# Minibinder replacements against a phosphopantetheine-binding protein

The target is a phosphopantetheine-binding protein from Actinomycetes.

Target sequence: MTVGRLSSDSATALPDTVREIWNDVLGVTGASSQTFFELGGQSISAVRITARVEEELGVEVGLGDLFEDPDLDAFVAIVSRAADARGTRTTDR

Starting minibinder sequence: SSSAASVDFEEADDLIEILNRRAERVRRELRAAEARGASSEEIAALRVALRNAKSNIVFFRYLRDMLRRGDAPRIRISAVGPEDYEEEWRALQ

In silico complex, binder last:
Amino acid sequence: MTVGRLSSDSATALPDTVREIWNDVLGVTGASSQTFFELGGQSISAVRITARVEEELGVEVGLGDLFEDPDLDAFVAIVSRAADARGTRTTDR
Amino acid sequence: SSSAASVDFEEADDLIEILNRRAERVRRELRAAEARGASSEEIAALRVALRNAKSNIVFFRYLRDMLRRGDAPRIRISAVGPEDYEEEWRALQ
């Protein structure tokens, strides 16, 4: 019996997954408020981050979203907003 | 492979515009930080962000020029390295 897993996965897992991807690709090991460019972000790292976000979360984000030079919290907000636009607002019918 | 691993002319052009806007914003932030006597750490972080924004502008300008001159409709981002646009980068110094 596995009930209630969906609400947990959709509401709280997305920010944690995005943080994991960002930290892994950009080499962040602790708390940081540095931006994508401050962390050494470039075209290859942007490709890796966006590809992993699409693969793991099913959310499409563009390279431009990273070249706007967000910090991690801003990038989490970008991905969350894109997820909401794709239809995370209601899935029960 | 994924479309995020390569760009066409219009995508490169769009990215250059995003990067130019970011570079201008960082320049304004850097000037403001200097005027208010911000910490050396804050100023250094802004200088890194500006340098990285400018380096990505040069990268995508080079890619866009390749797309304009060549028969290839798309070019892989990994096909261009720092050595390919070093002259253009030095011209910005």
């Amino acid at each position: 019996m596995t009930v209630g897993r969906l609400s947990s996965d959709s509401a709280t897992a997305l920010p944690d997954t995005v943080r994991e991807i960002w930290n892994d690709v950009l080499g962040v090991t602790g708390a940081s408020s540095q931006t994508f460019f401050e962390l050494g972000g470039q075209s290859i790292s942007a490709v890796r981050i966006t590809a992993r976000v699409e693969e793991e979360l099913g959310v499409e984000v563009g390279l431009g979203d990273l070249f706007e030079d967000p910090d991690l919290d801003a990038f989490v907000a970008i991905v969350s907003r894109a997820a909401d636009a794709r239809g995370t607002r209601t899935t029960d019918r | 492979s994924s479309s995020a691993a390569s760009v066409d002319f219009e995508e490169a052009d769009d990215l250059i515009e995003i990067l130019n806007r970011r570079a201008e914003r960082v320049r304004r932030e850097l000037r403001a930080a200097e005027a208010r006597g911000a910490s050396s750490e804050e100023i250094a972080a802004l200088r890194v962000a500006l340098r990285n924004a400018k380096s990505n502008i040069v990268f995508f300008r080079y890619l866009r020029d390749m797309l304009r001159r060549g028969d290839a409709p798309r070019i892989r981002i990994s096909a261009v390295g720092p050595e390919d646009y070093e002259e253009e980068w030095r011209a910005l110094q």

Every structure and every binding outcome below is computed; none of these binders has been made or tested in a laboratory.

## Ala45Leu and Ser55Val

Does pairing Ala45Leu with Ser55Val, both in the binder's helix 2, make the starting design a weaker binder of the target?

No, the mutant is predicted to bind more strongly, and it becomes the baseline. Ala45 packs against the target's Glu38; Leu45 reaches Gln34 as well. Residue 55 has no steady target contact before or after. The larger side chain at 45 probably helps by covering more of the target, though the two replacements are not separated.

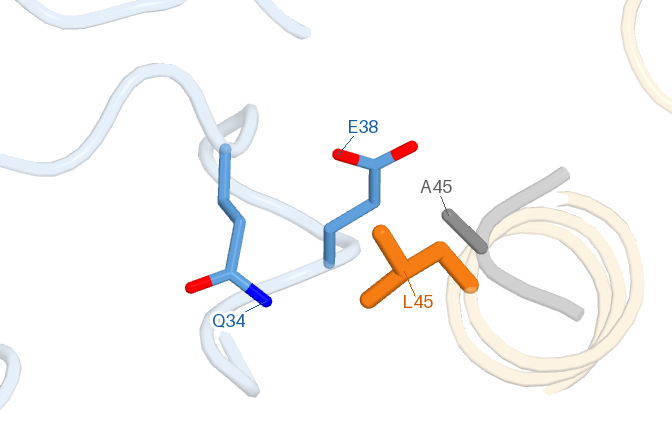
Close-up of Ala45Leu beside the target's Gln34 and Glu38, with the old side chain in gray, the new one in orange and the target's residues in blue. Each close-up shows one of several predicted models, with close polar atoms joined by dashes; the text follows the consensus of the predictions, so the two can differ.

## Phe59Leu and Ile77Lys

Does combining Phe59Leu, in helix 2, with Ile77Lys, in a loop, weaken binding?

Yes, by a large margin in the prediction, so the baseline stays. In the baseline, Phe59 packs on the target's Ser43, and Ile77 packs on Ser43 and Val47. The mutant's modelled placement is too uncertain to say what replaces those contacts. A likely problem is lysine's charge, which is a poor match for the nonpolar Val47, but Phe59Leu may share the blame.

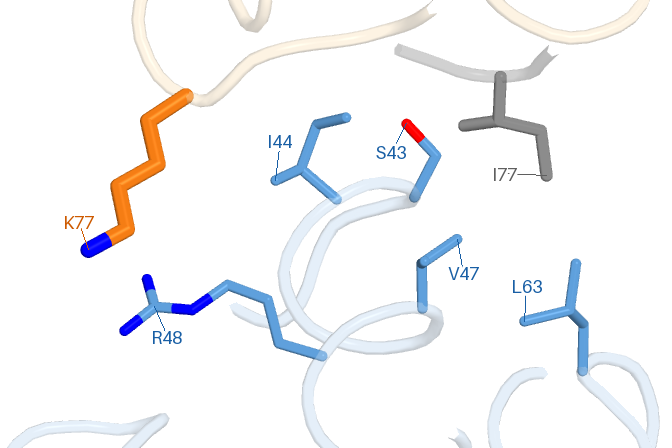
Close-up of Ile77Lys, with the mutant laid onto the earlier design's pose, near the target's Ser43, Ile44, Val47, Arg48 and Leu63.

## Leu15Met and Leu19Phe

Could you please describe how the mutant with Leu15Met and Leu19Phe, both in helix 1, fares against the target compared with the baseline?

It fares far worse in the prediction, and the baseline is kept. Leu15 normally packs on the target's Leu63 and Phe67, while Leu19 packs on Phe37 and Phe67. No reliable docked arrangement emerges for the mutant. Both newcomers are still hydrophobic, so the trouble may be one of size and shape rather than polarity.

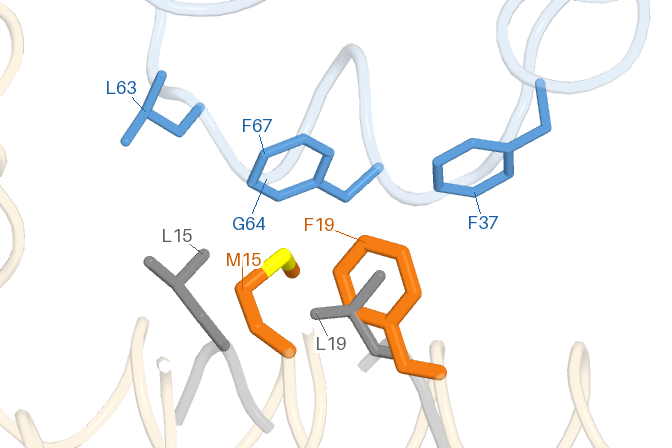
Close-up of Leu15Met and Leu19Phe near the target's Phe37, Leu63, Gly64 and Phe67.

## Ala53Val and Phe59Ile

True or false: Ala53Val plus Phe59Ile, both in helix 2, makes the baseline a weaker binder of the target.

False; predicted binding barely shifts, and the baseline is not replaced. Val53 keeps Ala53's packing on the target's Phe37, but Ile59 has only a light contact with Ser43, where Phe59 packs firmly. Elsewhere, the binder's Ala49 gains packing on Glu38 and its Asn56 loses packing on Phe67. These small gains and losses may roughly cancel.

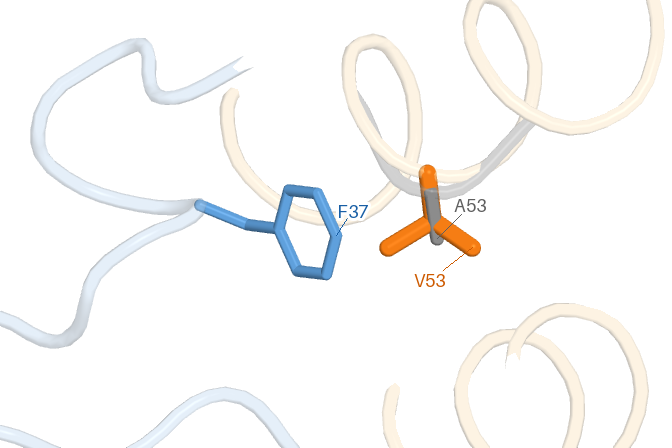
Close-up of Ala53Val beside the target's Phe37.

## Ser3Thr and Ala4Ser

Do Ser3Thr and Ala4Ser, neighbors in the binder's first loop, make the baseline a weaker binder of the target?

Yes, the mutant is predicted to be weaker, and the baseline stands. Residue 3 has no steady target contact in either version. Ala4 lightly touches the target's Val47, Thr50 and Leu63, and Ser4 loses that touch. Serine's polar hydroxyl may suit this partly nonpolar spot less well, but the lost contact is slight and explains the drop only in part.

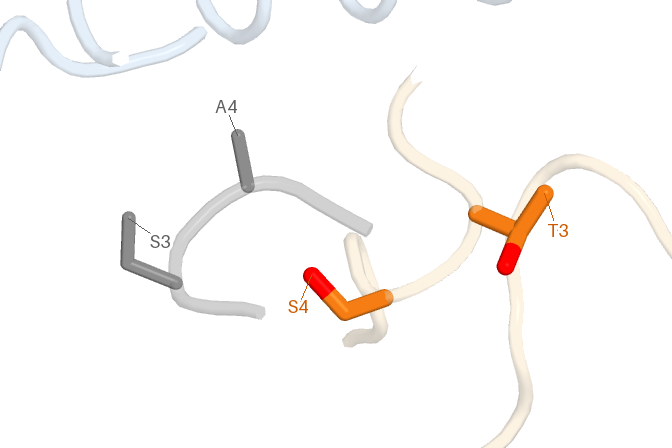
Close-up of Ser3Thr and Ala4Ser, with the old binder laid onto the new pose and no target residue close enough to be drawn.

## Leu19Met and Arg21Met

Does joining Leu19Met to Arg21Met, both in helix 1, weaken binding?

Yes, and the predicted loss is large; the baseline carries on. Leu19 packs on the target's Phe37 and Phe67, and Arg21 forms a salt bridge with Glu68. The mutant has no trustworthy modelled pose to compare. Methionine carries no charge, so it cannot form that salt bridge, which is one plausible cause; the change at Leu19 is another.

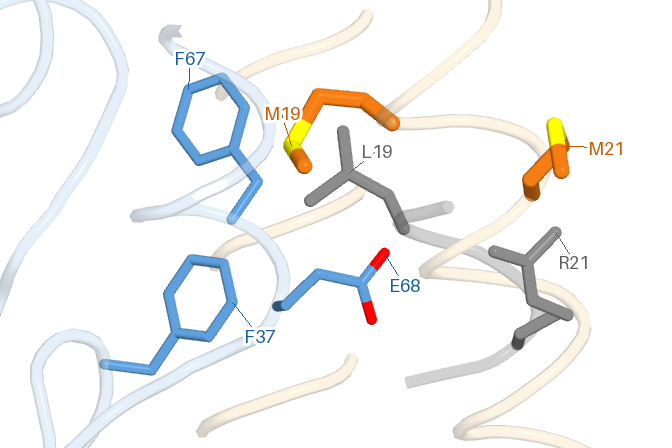
Close-up of Leu19Met and Arg21Met near the target's Phe37, Phe67 and Glu68.

## Ala4Ser and Ile77Val

Could you please describe how the mutant with Ala4Ser and Ile77Val, both in loops, fares against the target compared with the baseline?

It is predicted to fare worse, so the baseline remains. Ile77 packs on the target's Ser43 and Val47, whereas the shorter Val77 keeps only Val47. Ser4 again gives up Ala4's light touch on Val47, Thr50 and Leu63. Reduced nonpolar coverage is a reasonable explanation, but the share owed to each replacement is unknown.

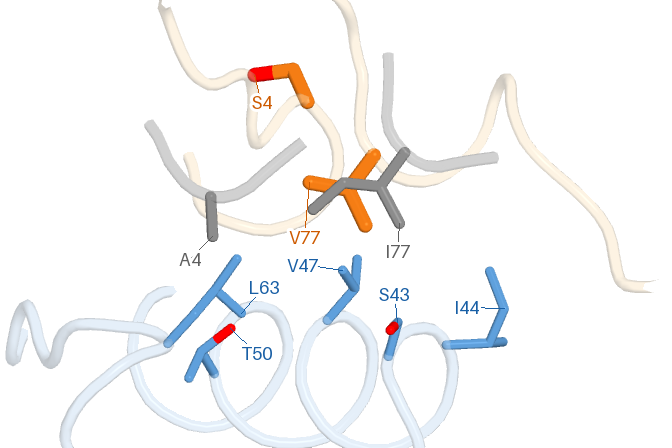
Close-up of Ile77Val and Ala4Ser near the target's Ser43, Ile44, Val47, Thr50 and Leu63.

## Asn56Ser and Asp65Ser

True or false: Asn56Ser together with Asp65Ser, both in helix 2, makes the baseline a weaker binder of the target.

False; it becomes a much stronger binder in the prediction, and this mutant is the new baseline. Surprisingly, contacts at 56 shrink. Asn56 packs on the target's Gln42 and Phe67, and its side chain hydrogen-bonds to the backbone of Ser43; Ser56 only grazes Phe37, Gln42 and Ser43. Residue 65 touches nothing steadily in either version. The gain may come from neighbors in the binder: Ala49 now packs on Glu38, and Asn52 and Val55 pack on Gln42.

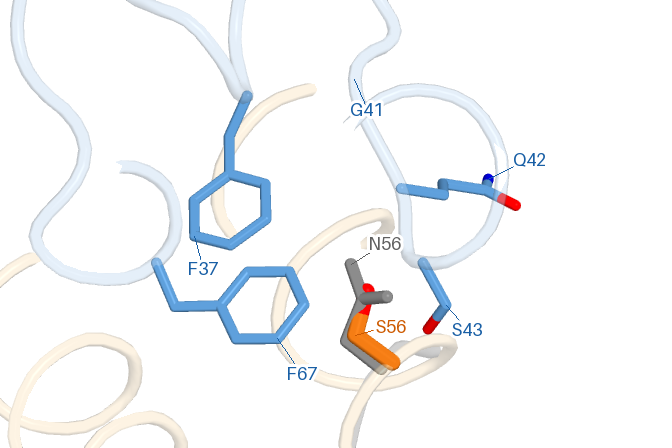
Close-up of Asn56Ser near the target's Phe37, Gly41, Gln42, Ser43 and Phe67.

## Ser56Thr and Asp71Lys

Does Ser56Thr, in helix 2, combined with Asp71Lys, in a loop, make the baseline a weaker binder of the target?

Yes, weaker, according to the prediction, and the baseline is unchanged. Yet Thr56 packs on the target's Ser43 and Phe67, where Ser56 makes only light contacts. Residue 71 has no steady target contact before or after. The contacts therefore do not explain the result.

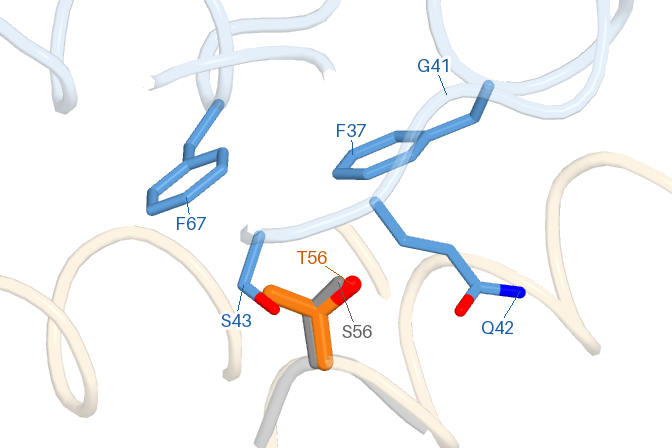
Close-up of Ser56Thr near the target's Phe37, Gly41, Gln42, Ser43 and Phe67.

## Ala49Ser and Phe59Met

Does putting Ala49Ser and Phe59Met into helix 2 weaken binding?

Yes, strongly so in the prediction, and the baseline holds. Ala49 packs on the target's Phe37 and Glu38. Ser49 keeps Phe37, loses Glu38 and gains a hydrogen bond to Asp69. Met59 touches Ser43 only lightly, where Phe59 packs. The new hydrogen bond apparently does not repay the lost packing, though either replacement could be the costlier one.

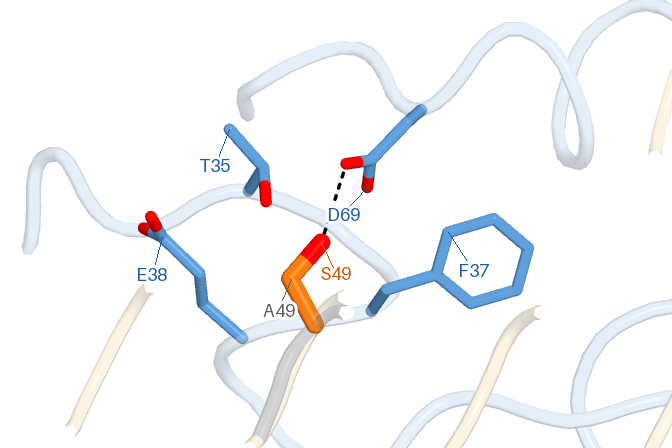
Close-up of Ala49Ser near the target's Thr35, Phe37, Glu38 and Asp69.

## Leu19Val and Ala49Ser

Could you please describe how the mutant with Leu19Val, in helix 1, and Ala49Ser, in helix 2, fares against the target compared with the baseline?

It is predicted to fare far worse, and the baseline stays. Val19 still packs on the target's Phe67 but loses Phe37. Ser49 loses its packing on both Phe37 and Glu38, leaving a hydrogen bond to Asp69. The binder's Ser56 gains packing on Phe67. With both replacements leaving Phe37 less covered, lost hydrophobic contact is a likely cause.

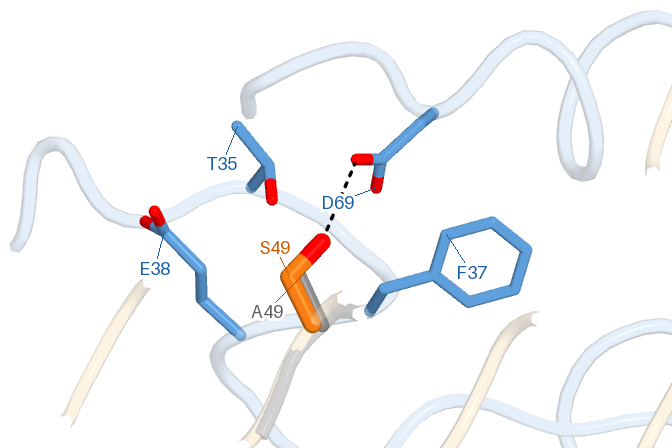
Close-up of Ala49Ser near the target's Thr35, Phe37, Glu38 and Asp69.

## Arg22Tyr and Ala49Met

True or false: Arg22Tyr, in helix 1, with Ala49Met, in helix 2, makes the baseline a weaker binder of the target.

True; it becomes much weaker in the prediction, and the baseline survives. Arg22 packs on the target's Phe37 and Asp69 and forms a salt bridge with Asp69. Tyr22 keeps the packing but has only a hydrogen bond to Asp69. Met49 holds Glu38 and loses Phe37. Nearby, Leu19 loses Phe37, Val48 loses Glu38 and Asn52 loses its hydrogen bond to Gln42, while Ser56 gains Ser43 and Phe60 gains Leu63. Losing arginine's charge beside Asp69 may matter, but so may the bulk at 49.

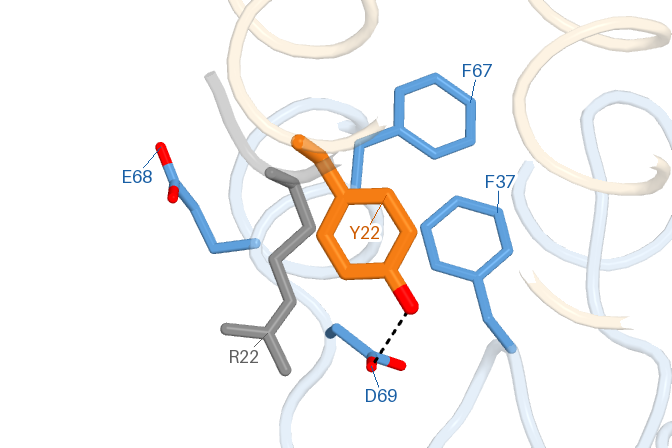
Close-up of Arg22Tyr near the target's Phe37, Phe67, Glu68 and Asp69.

## Arg51Lys and Val55Trp

Do Arg51Lys and Val55Trp, both in helix 2, make the baseline a weaker binder of the target?

Yes, the prediction is for weaker binding, and the baseline remains. Arg51 brushes the target's Gln42, and Lys51 has no steady contact. Trp55 packs on Gln42 just as Val55 does, so its extra bulk brings no new partner. Accommodating that bulk may carry a cost, but the contacts alone do not settle it.

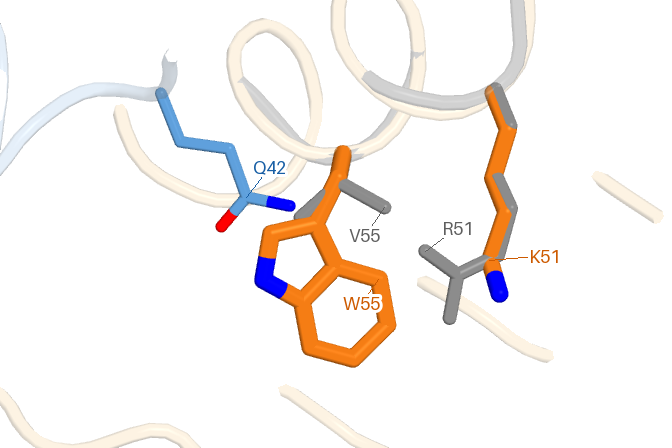
Close-up of Val55Trp and Arg51Lys near the target's Gln42.

## Leu46Ala and Ser56Thr

Does introducing Leu46Ala and Ser56Thr, both in helix 2, weaken binding?

No, predicted binding looks about the same, and the baseline is retained. Leu46 only grazes the target's Glu38, and Ala46 gives up that touch. Thr56 packs on Phe67, replacing Ser56's light contacts with Phe37, Gln42 and Ser43. A little extra nonpolar surface at 56 may offset the small loss at 46.

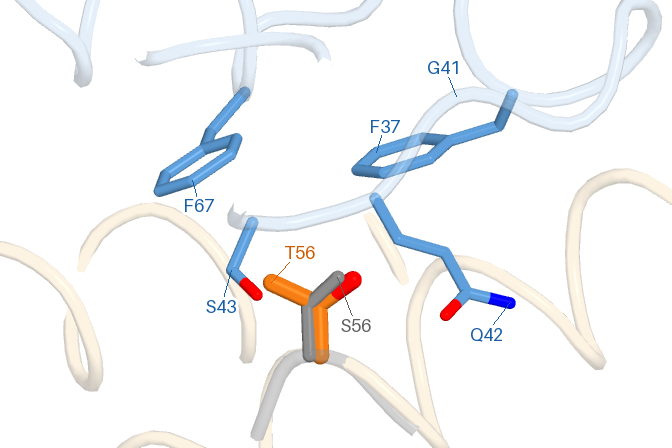
Close-up of Ser56Thr near the target's Phe37, Gly41, Gln42, Ser43 and Phe67.

## Ser2Tyr and Ala49Val

Could you please describe how the mutant with Ser2Tyr, in the first loop, and Ala49Val, in helix 2, fares against the target compared with the baseline?

Much worse, the prediction says, so the baseline is kept. Ser2 has a hydrogen bond to the target's Glu54; Tyr2 packs on Glu54 instead. Val49 keeps Ala49's packing on Phe37 and Glu38, but the binder's Val48 loses Glu38. Valine's added size may disturb a close fit at 49, although Ser2Tyr could also contribute.

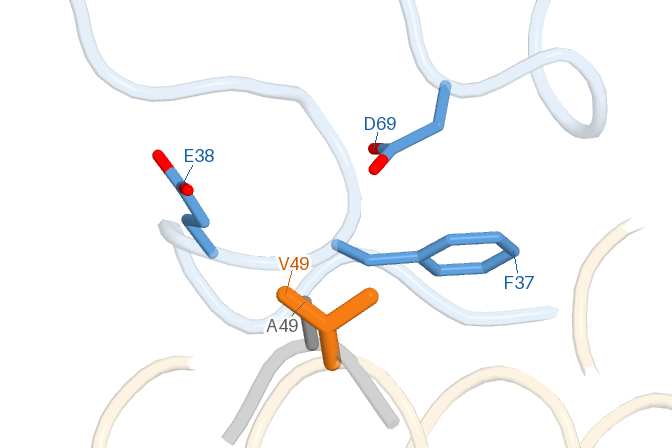
Close-up of Ala49Val near the target's Phe37, Glu38 and Asp69.

## Arg51Lys and Phe59Ile

True or false: Arg51Lys plus Phe59Ile, both in helix 2, makes the baseline a weaker binder of the target.

True; the predicted weakening is large, and the baseline stands. Ile59 still packs on the target's Ser43, but Lys51 loses Arg51's light touch on Gln42. Asn52 and Val55 also stop packing on Gln42, while Asn52 gains Gly41. The thinner contact around Gln42 is a plausible cause, with neither replacement singled out.

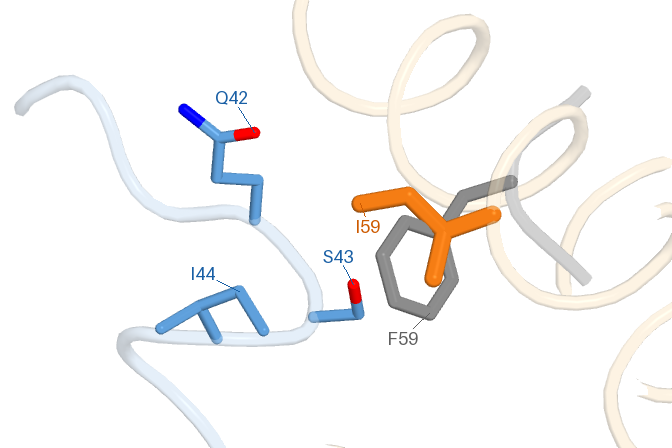
Close-up of Phe59Ile near the target's Gln42, Ser43 and Ile44.

## Leu45Phe and Arg51Ala

Does Leu45Phe with Arg51Ala, both in helix 2, make the baseline a weaker binder of the target?

Yes, far weaker in the prediction, and the baseline is kept. Phe45 packs on the target's Gln34 and Glu38, exactly as Leu45 does. Ala51 loses only Arg51's faint touch on Gln42. So small a change in contacts does not explain so large a drop.

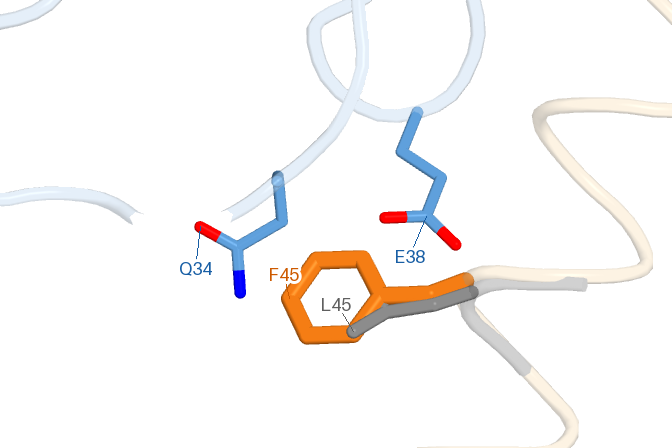
Close-up of Leu45Phe near the target's Gln34 and Glu38.

## Val48Thr and Ser56Thr

Does pairing Val48Thr with Ser56Thr, both in helix 2, weaken binding?

No, it is predicted to strengthen it, and this mutant becomes the baseline. Thr48 packs on the target's Glu38, as Val48 does. Thr56 packs on Phe67, where Ser56 makes only light contacts with Phe37, Gln42 and Ser43. Threonine is close to valine in size but more polar, which may suit the charged Glu38; the pair is not separated, so the credit stays shared.

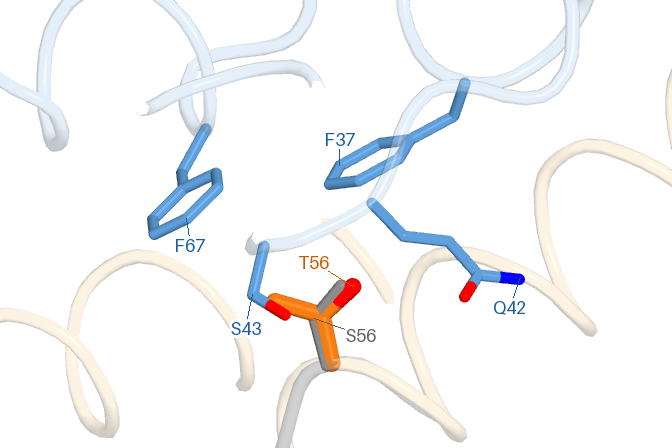
Close-up of Ser56Thr near the target's Phe37, Gln42, Ser43 and Phe67.

## The best design

This last mutant is the best overall, with predicted binding far stronger than the starting design's. It carries Ala45Leu, Val48Thr, Ser55Val, Asn56Thr and Asp65Ser.

Final sequence: SSSAASVDFEEADDLIEILNRRAERVRRELRAAEARGASSEEIALLRTALRNAKVTIVFFRYLRSMLRRGDAPRIRISAVGPEDYEEEWRALQ

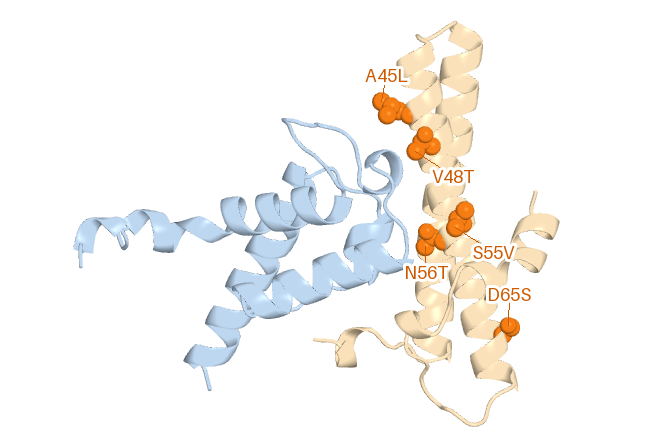
The whole final complex, with the target in pale blue, the binder in pale orange and the side chains that differ from the start as orange spheres.

## What this target wants from a binder

The predictions favor a two-helix surface built around the target's Phe37 and Phe67. In helix 1, Leu15, Ile18 and Leu19 supply nonpolar packing. Every mutant altering Leu19 is predicted to be far worse, so leucine looks the safest choice there, though each carries a second replacement. Arg22 offers a positive charge to Asp69, and keeping it is favored.

In helix 2, position 49 seems to want a small, nonpolar side chain: serine, methionine and valine all appear in much weaker mutants, always with a partner. Leu45 covers Gln34 and Glu38, Thr48 sits against Glu38, and Asn52 both packs on Phe37 and hydrogen-bonds to its backbone. Val55 packs on Gln42. At 56, serine and threonine both appear in favored designs, so a small side chain suits it.

Phe59 and Phe60 pack on Ser43, and Phe60 also on Phe67. Replacing Phe59 never improves the prediction, although one isoleucine mutant holds level. Ile77 offers nonpolar contact to Val47, and shortening or charging it appears only in weaker mutants.

The predictions advise against disturbing Leu19 or Ala49, removing positive charge near Glu68 and Asp69, or adding bulk that gains no contact. They also carry a caution: contacts do not explain every outcome, and paired replacements leave many individual effects open.